The target is cysteine dioxygenase from Gammaproteobacteria.

Target sequence: MNTCKAETHTLANLPDDTRVLLRDLIAGLDDEARLLTLSARFRLQGDFPHAPHCYSRNILLREDNGAEVMVARWDQGAVTPVHGHPQFAFVYVLEGQLQMEHYRETDQGLLLTETVIRNKGQHIYAAGDANRYNNAIHRVTALSPSLSLHVYSDDALKGKAFT

Starting minibinder sequence: MSIYREFADRLRAAPESERIALIREIAERLRAAGEEYSERIADNAERLAPTDMGEVIRMLEAAADGRLAFFV

Computed backbone of the complex, before any changes:
Amino acid sequence: MNTCKAETHTLANLPDDTRVLLRDLIAGLDDEARLLTLSARFRLQGDFPHAPHCYSRNILLREDNGAEVMVARWDQGAVTPVHGHPQFAFVYVLEGQLQMEHYRETDQGLLLTETVIRNKGQHIYAAGDANRYNNAIHRVTALSPSLSLHVYSDDALKGKAFT
Amino acid sequence: MSIYREFADRLRAAPESERIALIREIAERLRAAGEEYSERIADNAERLAPTDMGEVIRMLEAAADGRLAFFV
């Protein structure tokens, strides 16, 4: 495996108003403008665990159907493999700077289609196939220490992996 | 049936009081394989188990389905 040692954590005992916001985020997954409005109100910016030279996934809410809200904390230089996502995927940069290389699947393999940089307050959003987990295929690199808010319609770990 | 499916099923079937001891056994067996992938699963299982055994089980089930990639 050619990726860094990512860590998964869960947070408990979140304030009631935060829990309401998290449920509203999941309920809004088909409405990009609503997700952006809700994300701008997100205030839980604690000292999330560092995974050295990597990223941590800090799960804030897991619905019974698998949908999740998660905060990723990135050390500078952390990089993901190229991977896909569940049907709805939303990422909002809370702090720092993330580079995202976007791909499209073709009959001849992956095609790099775009490289973008997202700073604090910027986002990505994609809607795709309900059952293929190949939505929003990308590789993410943290250009600086970063925090990002992630909202997915199912468990992100089910996303299609590309080598 | 994969070893990951076996472990998930054992955790689901076990009384809550026995699950932490099972995590130690599971982690030991995964590390004995010597594969980086299995070692990462063991590390994350031990990290998650005290606070969210449900996420451990979800992780093992994803690994059993060949879908665990440790990304965001």
């Amino acid at each position: 495996m050619n990726t860094c040692k990512a860590e998964t954590h869960t947070l408990a005992n979140l304030p009631d108003d935060t829990r309401v916001l998290l449920r509203d985020l999941i309920a809004g997954l088909d409405d990009e403008a609503r997700l952006l409005t809700l994300s701008a109100r997100f205030r839980l910016q604690g000292d999330f665990p560092h995974a050295p030279h990597c990223y941590s996934r800090n799960i804030l809410l897991r619905e019974d159907n698998g949908a999740e809200v998660m905060v990723a904390r990135w050390d500078q230089g952390a990089v993901t493999p190229v991977h896909g996502h569940p049907q709805f995927a939303f990422v909002y940069v809370l702090e720092g700077q993330l580079q995202m290389e976007h791909y499209r699947e073709t009959d001849q393999g992956l095609l790099l289609t775009e490289t973008v940089i997202r700073n604090k307050g910027q986002h990505i959003y994609a809607a795709g196939d309900a059952n293929r987990y190949n939505n929003a295929i990308h590789r993410v690199t943290a250009l600086s220490p970063s925090l990002s808010l992630h909202v997915y319609s199912d468990d992100a770990l089910k996303g299609k992996a590309f080598t | 049936m994969s070893i990951y499916r076996e472990f998930a099923d054992r955790l689901r079937a076990a009384p809550e009081s026995e699950r932490i001891a099972l995590i130690r056994e599971i982690a030991e067996r995964l590390r004995a394989a010597g594969e980086e992938y299995s070692e990462r699963i063991a590390d994350n299982a031990e990290r998650l188990a005290p606070t969210d055994m449900g996420e451990v089980i979800r992780m093992l089930e994803a690994a059993a389905d060949g879908r665990l990639a440790f990304f965001v």

Every structure and every effect on binding described here is computed rather than measured.

Would you keep the binder variant Asn44Asp + Glu55Pro or drop it? Drop it; predicted binding suffers badly, so the starting design remains the template, the best design so far. In the template, Asn44 hydrogen-bonds to the backbone of target Thr8, while Glu55 rests against target Ile59 and forms a salt bridge with target Arg62. The candidate cannot be placed reliably on the target. Proline removes a charge and may distort its helix, and aspartate lacks asparagine's hydrogen-bond donor, so either swap could be responsible.

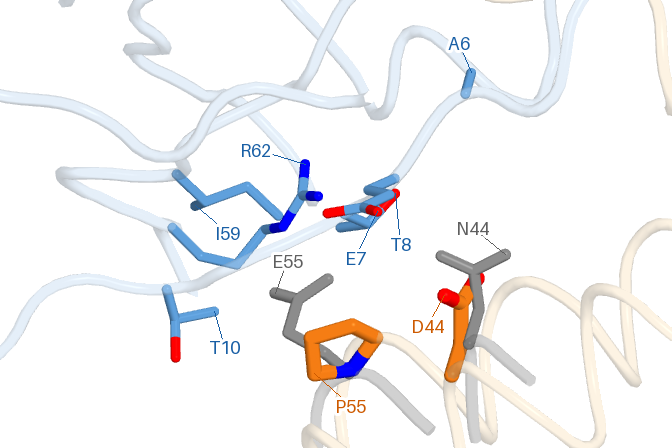
Asn44Asp + Glu55Pro laid onto the template's pose, with old side chains in gray, new ones in orange, and target residues including Thr8, Ile59 and Arg62 in blue. Throughout, dashed lines are the polar contacts of just the one model drawn; the discussion ignores those that don't recur across predictions.

Is Phe71Asn affinity-enhancing, affinity-reducing or affinity-neutral? In this template it is predicted to be strongly affinity-reducing. Phe71, in the binder's C-terminal loop, only grazes target Tyr55, Arg57, His83 and Leu157, yet with asparagine there no convincing complex emerges. Such light contacts do not explain so large a loss.

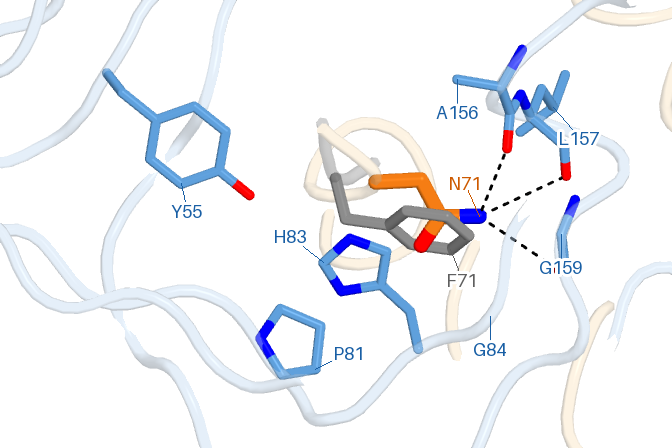
Phe71Asn beside target Tyr55, His83 and Leu157.

Does Arg47Leu disrupt the binder's association with the target? Yes, the modelled association is severely disrupted. From the binder's third helix, Arg47 lies against target Glu7 and His9 and pairs its positive charge with that glutamate. Leucine cannot form this salt bridge, which may be why the candidate finds no dependable position.

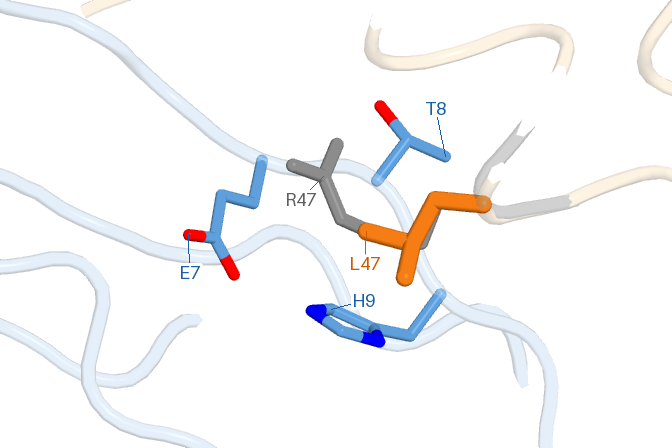
Arg47Leu laid onto the template's pose, near target Glu7, Thr8 and His9.

In the computational model, does Arg40Gln + Phe71Asn tighten or loosen the complex? It loosens it greatly. The template's Arg40, also in the third helix, touches target Met1 and Lys5 and hydrogen-bonds to the target backbone at Thr3 and Cys4. The candidate's placement is too uncertain to read new contacts from. Phe71Asn is damaging by itself in this background, and adding Arg40Gln does not rescue it.

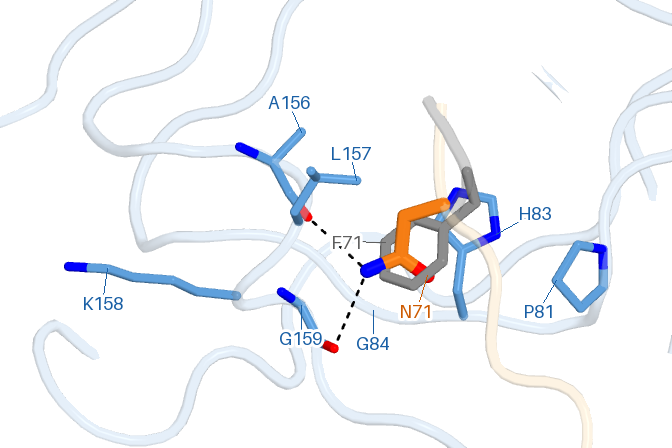
The Phe71Asn swap of this pair, among target His83, Gly84, Ala156 and Leu157.

Is the Ala69Pro variant a stronger binder? Yes, it is predicted to be far stronger, and it becomes the template. Neither residue makes much contact: alanine brushes target Pro81, Leu157 and Ala161, and proline brushes target Thr8, Arg57 and Leu157. The neighbours in the binder's loop do change, as Leu68 moves from target Leu157 to Pro81, Phe70 reaches target Ala6, and Phe71 settles against target Ala161. Proline restricts the backbone, so it plausibly holds this loop in a shape that suits the site.

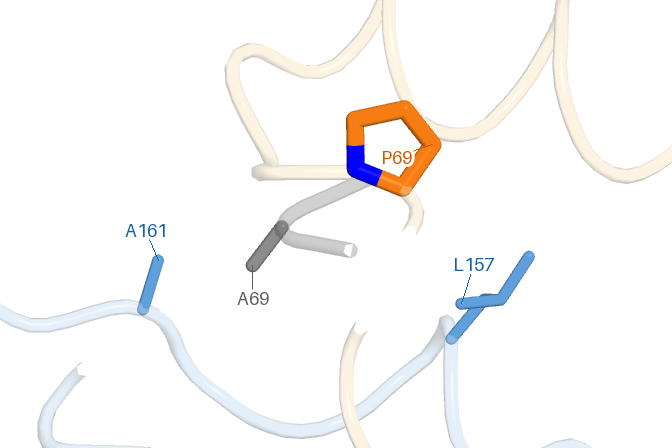
Ala69Pro with target Leu157 and Ala161.

Is the Pro69Ser variant predicted to bind the target more strongly? No, it appears to bind much more weakly, and proline stays. Serine only skims target Ala161. The binder's Leu68 slips back from target Pro81 to Leu157, and its Phe70 leaves target Ala6. Serine and alanine both allow more backbone freedom than proline, which supports the idea that position 69 acts through loop shape.

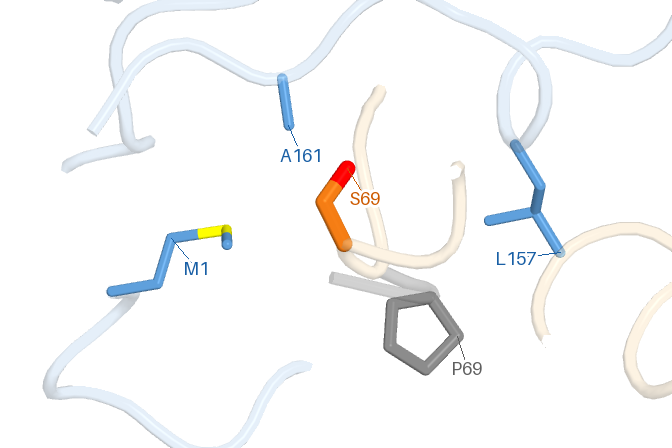
Pro69Ser with target Met1, Leu157 and Ala161.

Would you keep Arg40Gln + Phe71Tyr or drop it? Keep it; predicted binding improves, and both swaps enter the template. Gln40 gives up arginine's hydrogen bonds to target Thr3, but bonds to the target backbone at Cys4 and Ala6 and leans on target Lys5. Tyr71 preserves phenylalanine's contacts, including a backbone hydrogen bond to target Arg57, and adds target Ala156. Because the swaps arrive together, neither can claim the gain.

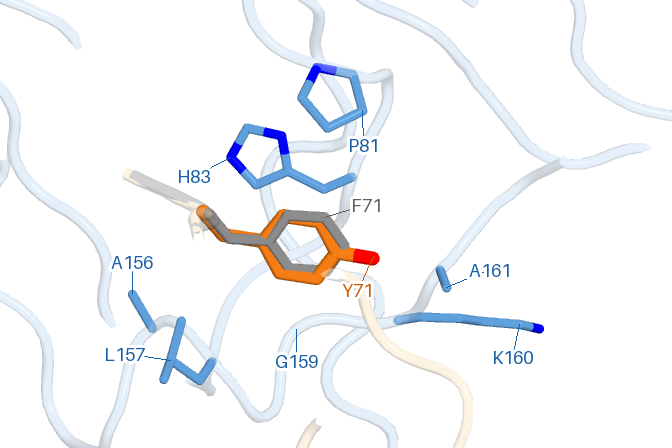
The Phe71Tyr swap among target Pro81, His83, Ala156 and Leu157.

How would you categorise Tyr71Asn: affinity-enhancing, affinity-reducing or affinity-neutral? It is affinity-enhancing in the prediction, and is carried forward. Asn71 covers less surface than the ring, but holds on to target Arg57, His83 and Leu157 and adds hydrogen bonds to the target backbone at Gly84 and Ala156. A small amide seems well suited to these backbone groups. This candidate differs from the poorly performing Arg40Gln + Phe71Asn only by Pro69, so asparagine may pay off only once proline has shaped the loop.

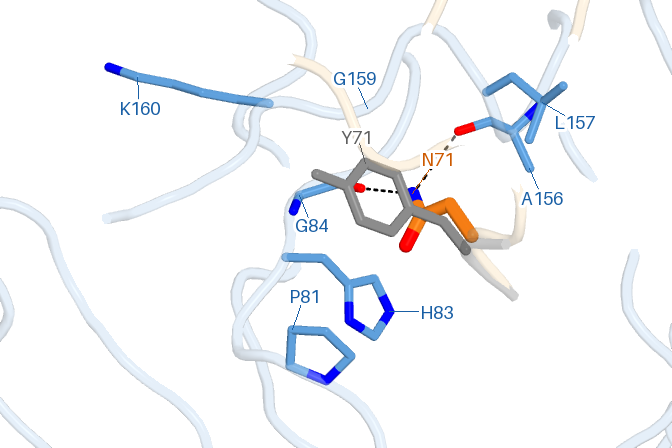
Tyr71Asn among target His83, Gly84, Ala156 and Leu157.

Does Leu68Asn disrupt association with the target? No, predicted association is essentially unaffected, and the template stands. The binder's Leu68 nestles against target Pro81, His83 and Ala161, whereas asparagine makes only glancing contacts in that area. The leucine's packing apparently contributes little.

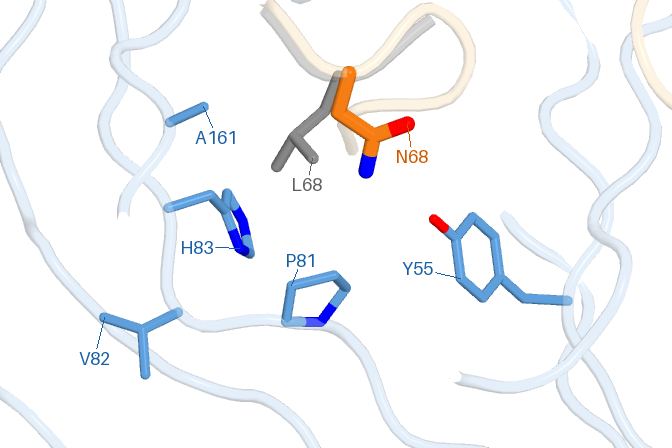
Leu68Asn near target Tyr55, Pro81, His83 and Ala161.

Does Asn71Thr + Val72Glu tighten or loosen the modelled complex? It loosens it drastically, leaving no trustworthy arrangement. In the template, the terminal Val72 sits against target Tyr55, Arg57 and Trp74, with its backbone hydrogen-bonded to target His150 and Tyr152. Glutamate would bring extra charge into a largely aromatic pocket, and threonine may not reach asparagine's backbone partners. Either could account for the loss.

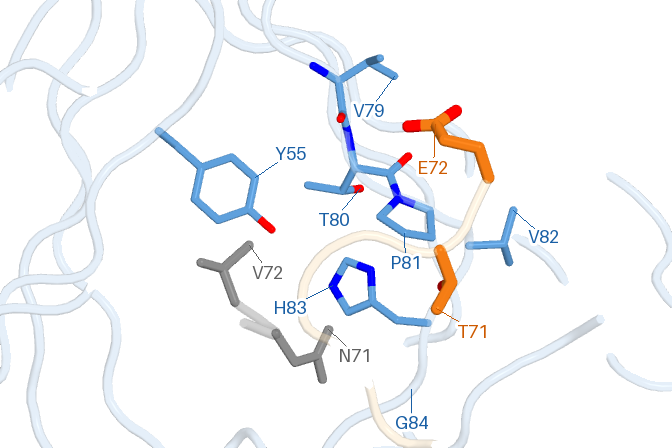
Asn71Thr + Val72Glu laid onto the template's pose, near target Tyr55, Pro81, His83 and Gly84.

Is the Leu68Ala variant a stronger binder? No, it is expected to bind about as well, and is not adopted. Alanine scarcely reaches the target's Pro81 and Ala161, where leucine sits snugly. The binder's Asn71 also loses its hydrogen bond to target Gly84 while gaining packing against target Ala156, which suggests that this particular bond is dispensable.

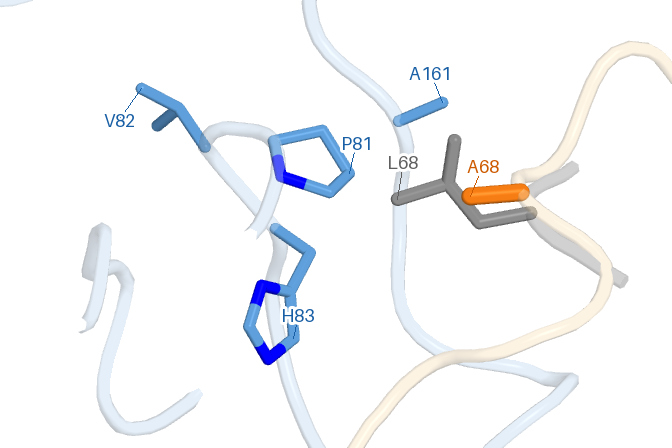
Leu68Ala facing target Pro81, Val82, His83 and Ala161.

Is Pro15Ser + Leu68Ser predicted to bind more strongly? No, it appears comparable, so the template is unchanged. Binder position 15 lies in a loop and makes no lasting contact with the target as either residue. Ser68 gives up leucine's packing and only grazes target Pro81 and Leu157, another sign that this position does not need a large hydrophobic side chain.

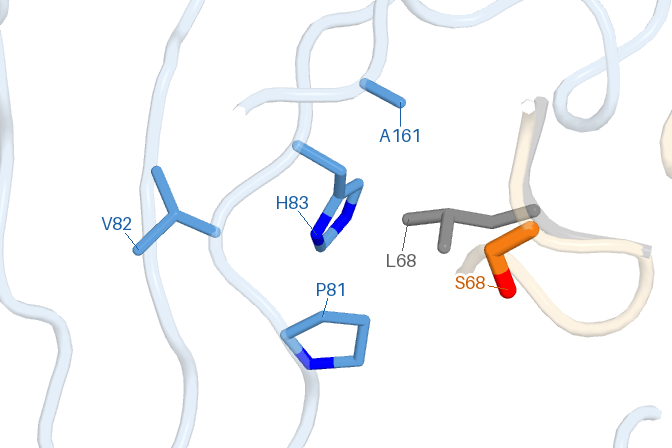
The Leu68Ser swap beside target Pro81, Val82, His83 and Ala161.

Would you keep Arg47Gln + Asn71Asp or drop it? Drop it; computed binding suffers heavily, and the binder has no well-defined placement. Glutamine cannot reproduce Arg47's salt bridge with target Glu7, and aspartate cannot donate hydrogen bonds to the target backbone as Asn71 can. The result agrees with Arg47Leu, although this pair does not show how the damage is shared.

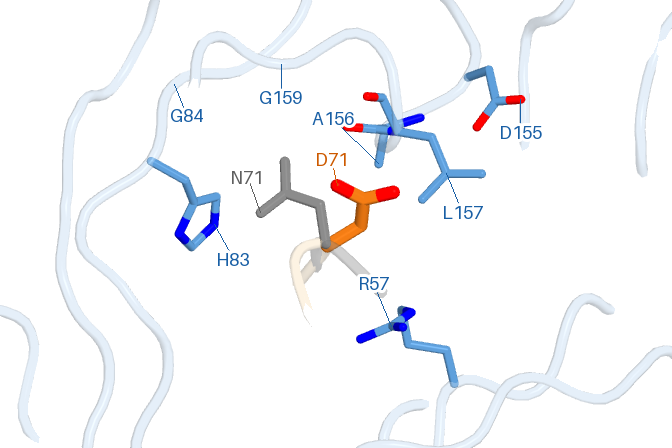
The Asn71Asp swap among target Arg57, Gly84, Asp155 and Ala156.

Does Leu68Ile + Phe70Met count as affinity-enhancing, affinity-reducing or affinity-neutral? It is modelled as affinity-neutral, and neither swap is retained. Ile68 still meets target Pro81 and Ala161, though not His83. Met70, like phenylalanine, touches target Ala6 and makes a backbone hydrogen bond to target Tyr55. A bond made by the main chain needs no aromatic ring, which may explain the tolerance.

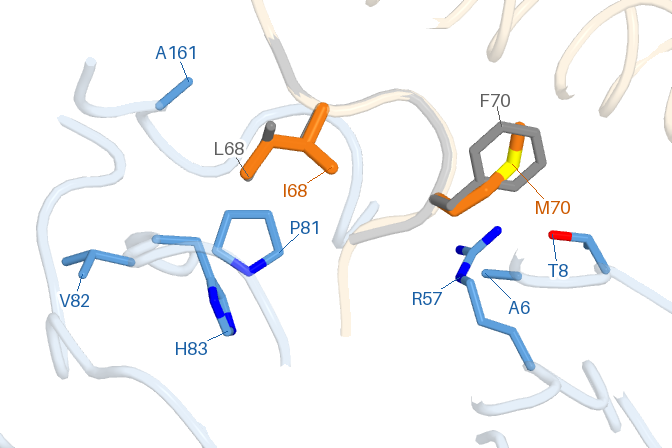
Leu68Ile + Phe70Met with target Ala6, Pro81, His83 and Ala161.

Does Ala62Phe + Arg67Ile disrupt the association? Yes, the prediction shows a large disruption. In the binder's fourth helix, Ala62 hardly reaches target Leu157, while phenylalanine presses against target Asp155, Leu157 and Lys158. In the following loop, Ile67 touches target Leu157 but loses arginine's hydrogen bond to that residue's backbone and its contact with target Lys158. Added bulk or the lost polar group may shift the binder, since its more distant hydrogen bonds to target Ala6 and Thr10 also disappear.

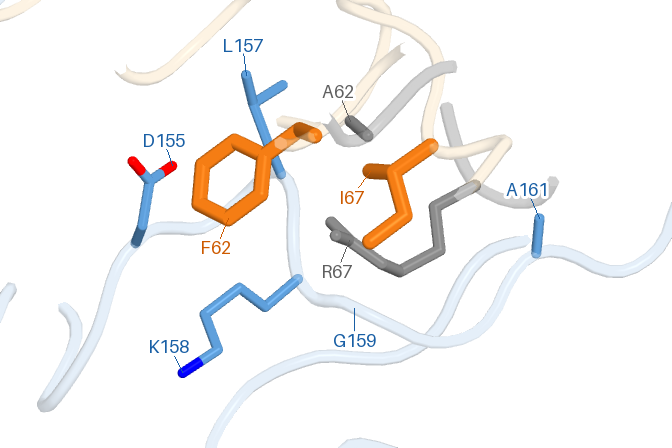
Ala62Phe + Arg67Ile beside target Asp155, Leu157 and Lys158.

In the model, does Glu39Lys tighten or loosen the complex? Neither; it holds about as well, and the template keeps glutamate. Glu39, in the binder's third helix, forms a salt bridge with target Lys5, whereas lysine makes no persistent contact. The binder's Glu36 takes over the pairing, which probably cushions the charge reversal.

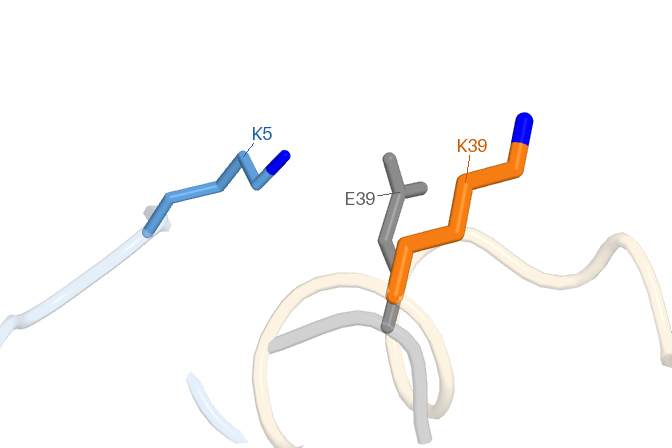
Glu39Lys with target Lys5.

Is the Val72Ile variant a stronger binder? No, it is predicted to bind about as well, so valine stays. Isoleucine retains valine's contacts with target Tyr55, Arg57 and Trp74 and extends to the target's Met70, Ala72 and His150, but its backbone no longer hydrogen-bonds to that histidine. The pocket seems to accept a larger aliphatic group without rewarding it.

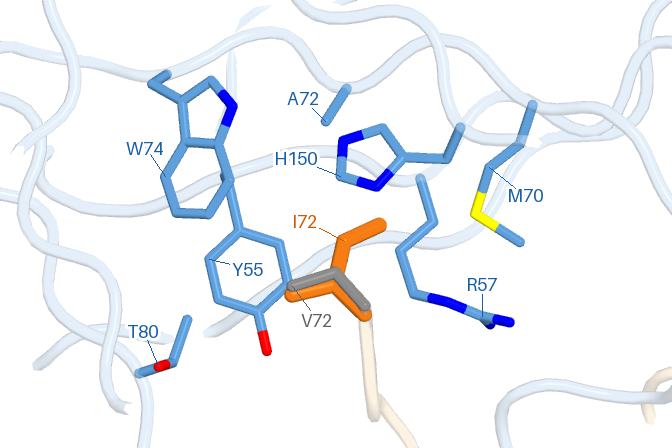
Val72Ile among target Tyr55, Met70, Trp74 and His150.

Is Tyr37His + Val72Leu predicted to bind the target more strongly? No, it appears comparable, and is set aside. The binder's Tyr37 only brushes target Pro81 and histidine has no regular partner, so little seems to be at stake there. Leu72 occupies valine's pocket, adds packing against the target's Ala72 and His150, and makes backbone hydrogen bonds to target His85 and Tyr152. Again, fuller packing comes with no clear gain.

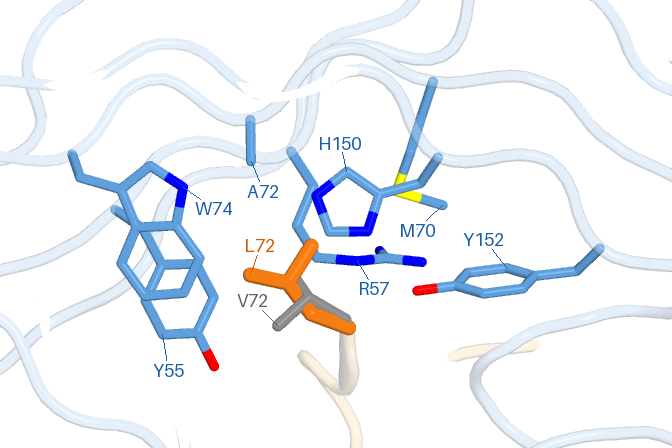
The Val72Leu swap among target Tyr55, Trp74, His150 and Tyr152.

The best design of the series is therefore Arg40Gln + Ala69Pro + Phe71Asn. It has a confidently modelled interface and is predicted to bind far better than the start.

Final sequence: MSIYREFADRLRAAPESERIALIREIAERLRAAGEEYSEQIADNAERLAPTDMGEVIRMLEAAADGRLPFNV

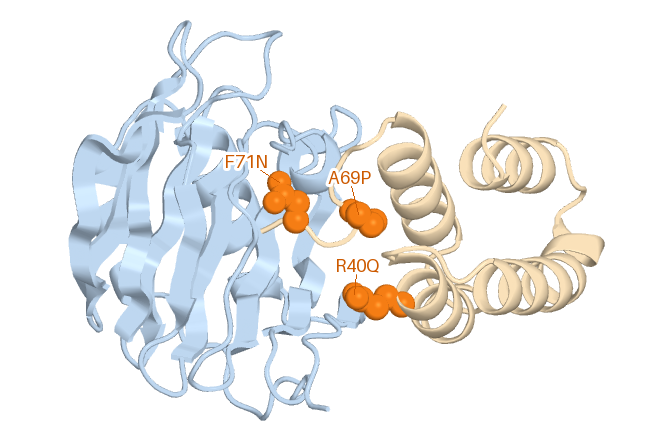
The whole final complex, with the target in pale blue, the binder in pale orange, and the side chains that differ from the start as orange spheres.

So what does this target want from a binder? The predictions favor a helix that runs along the target's N-terminal segment and offers it polar side chains. The binder's Gln40 and Asn44 supply amides to the target backbone at Ala6 and Thr8, and its Arg47 supplies a positive charge to target Glu7. From the next helix, the binder's Glu55 offers a negative charge to target Arg57 and Arg62. Of these binder positions, only 47 is tested alone.

They also favor a C-terminal binder loop with proline at 69. With that proline present, asparagine is preferred over tyrosine at 71, and an aliphatic residue at 72, whether valine, isoleucine or leucine, suits the pocket by target Tyr55 and Trp74. Binder position 68 is permissive, and the swaps tried at 15, 37, 39 and 70 are tolerated.

The predictions argue most directly against alanine or serine at 69, leucine at 47, and asparagine at 71 without the proline. Paired swaps add less certain warnings against acidic residues at 44, 71 or 72, glutamine at 47, threonine at 71, proline in the helix at 55, and a bulky residue at 62 combined with the loss of Arg67.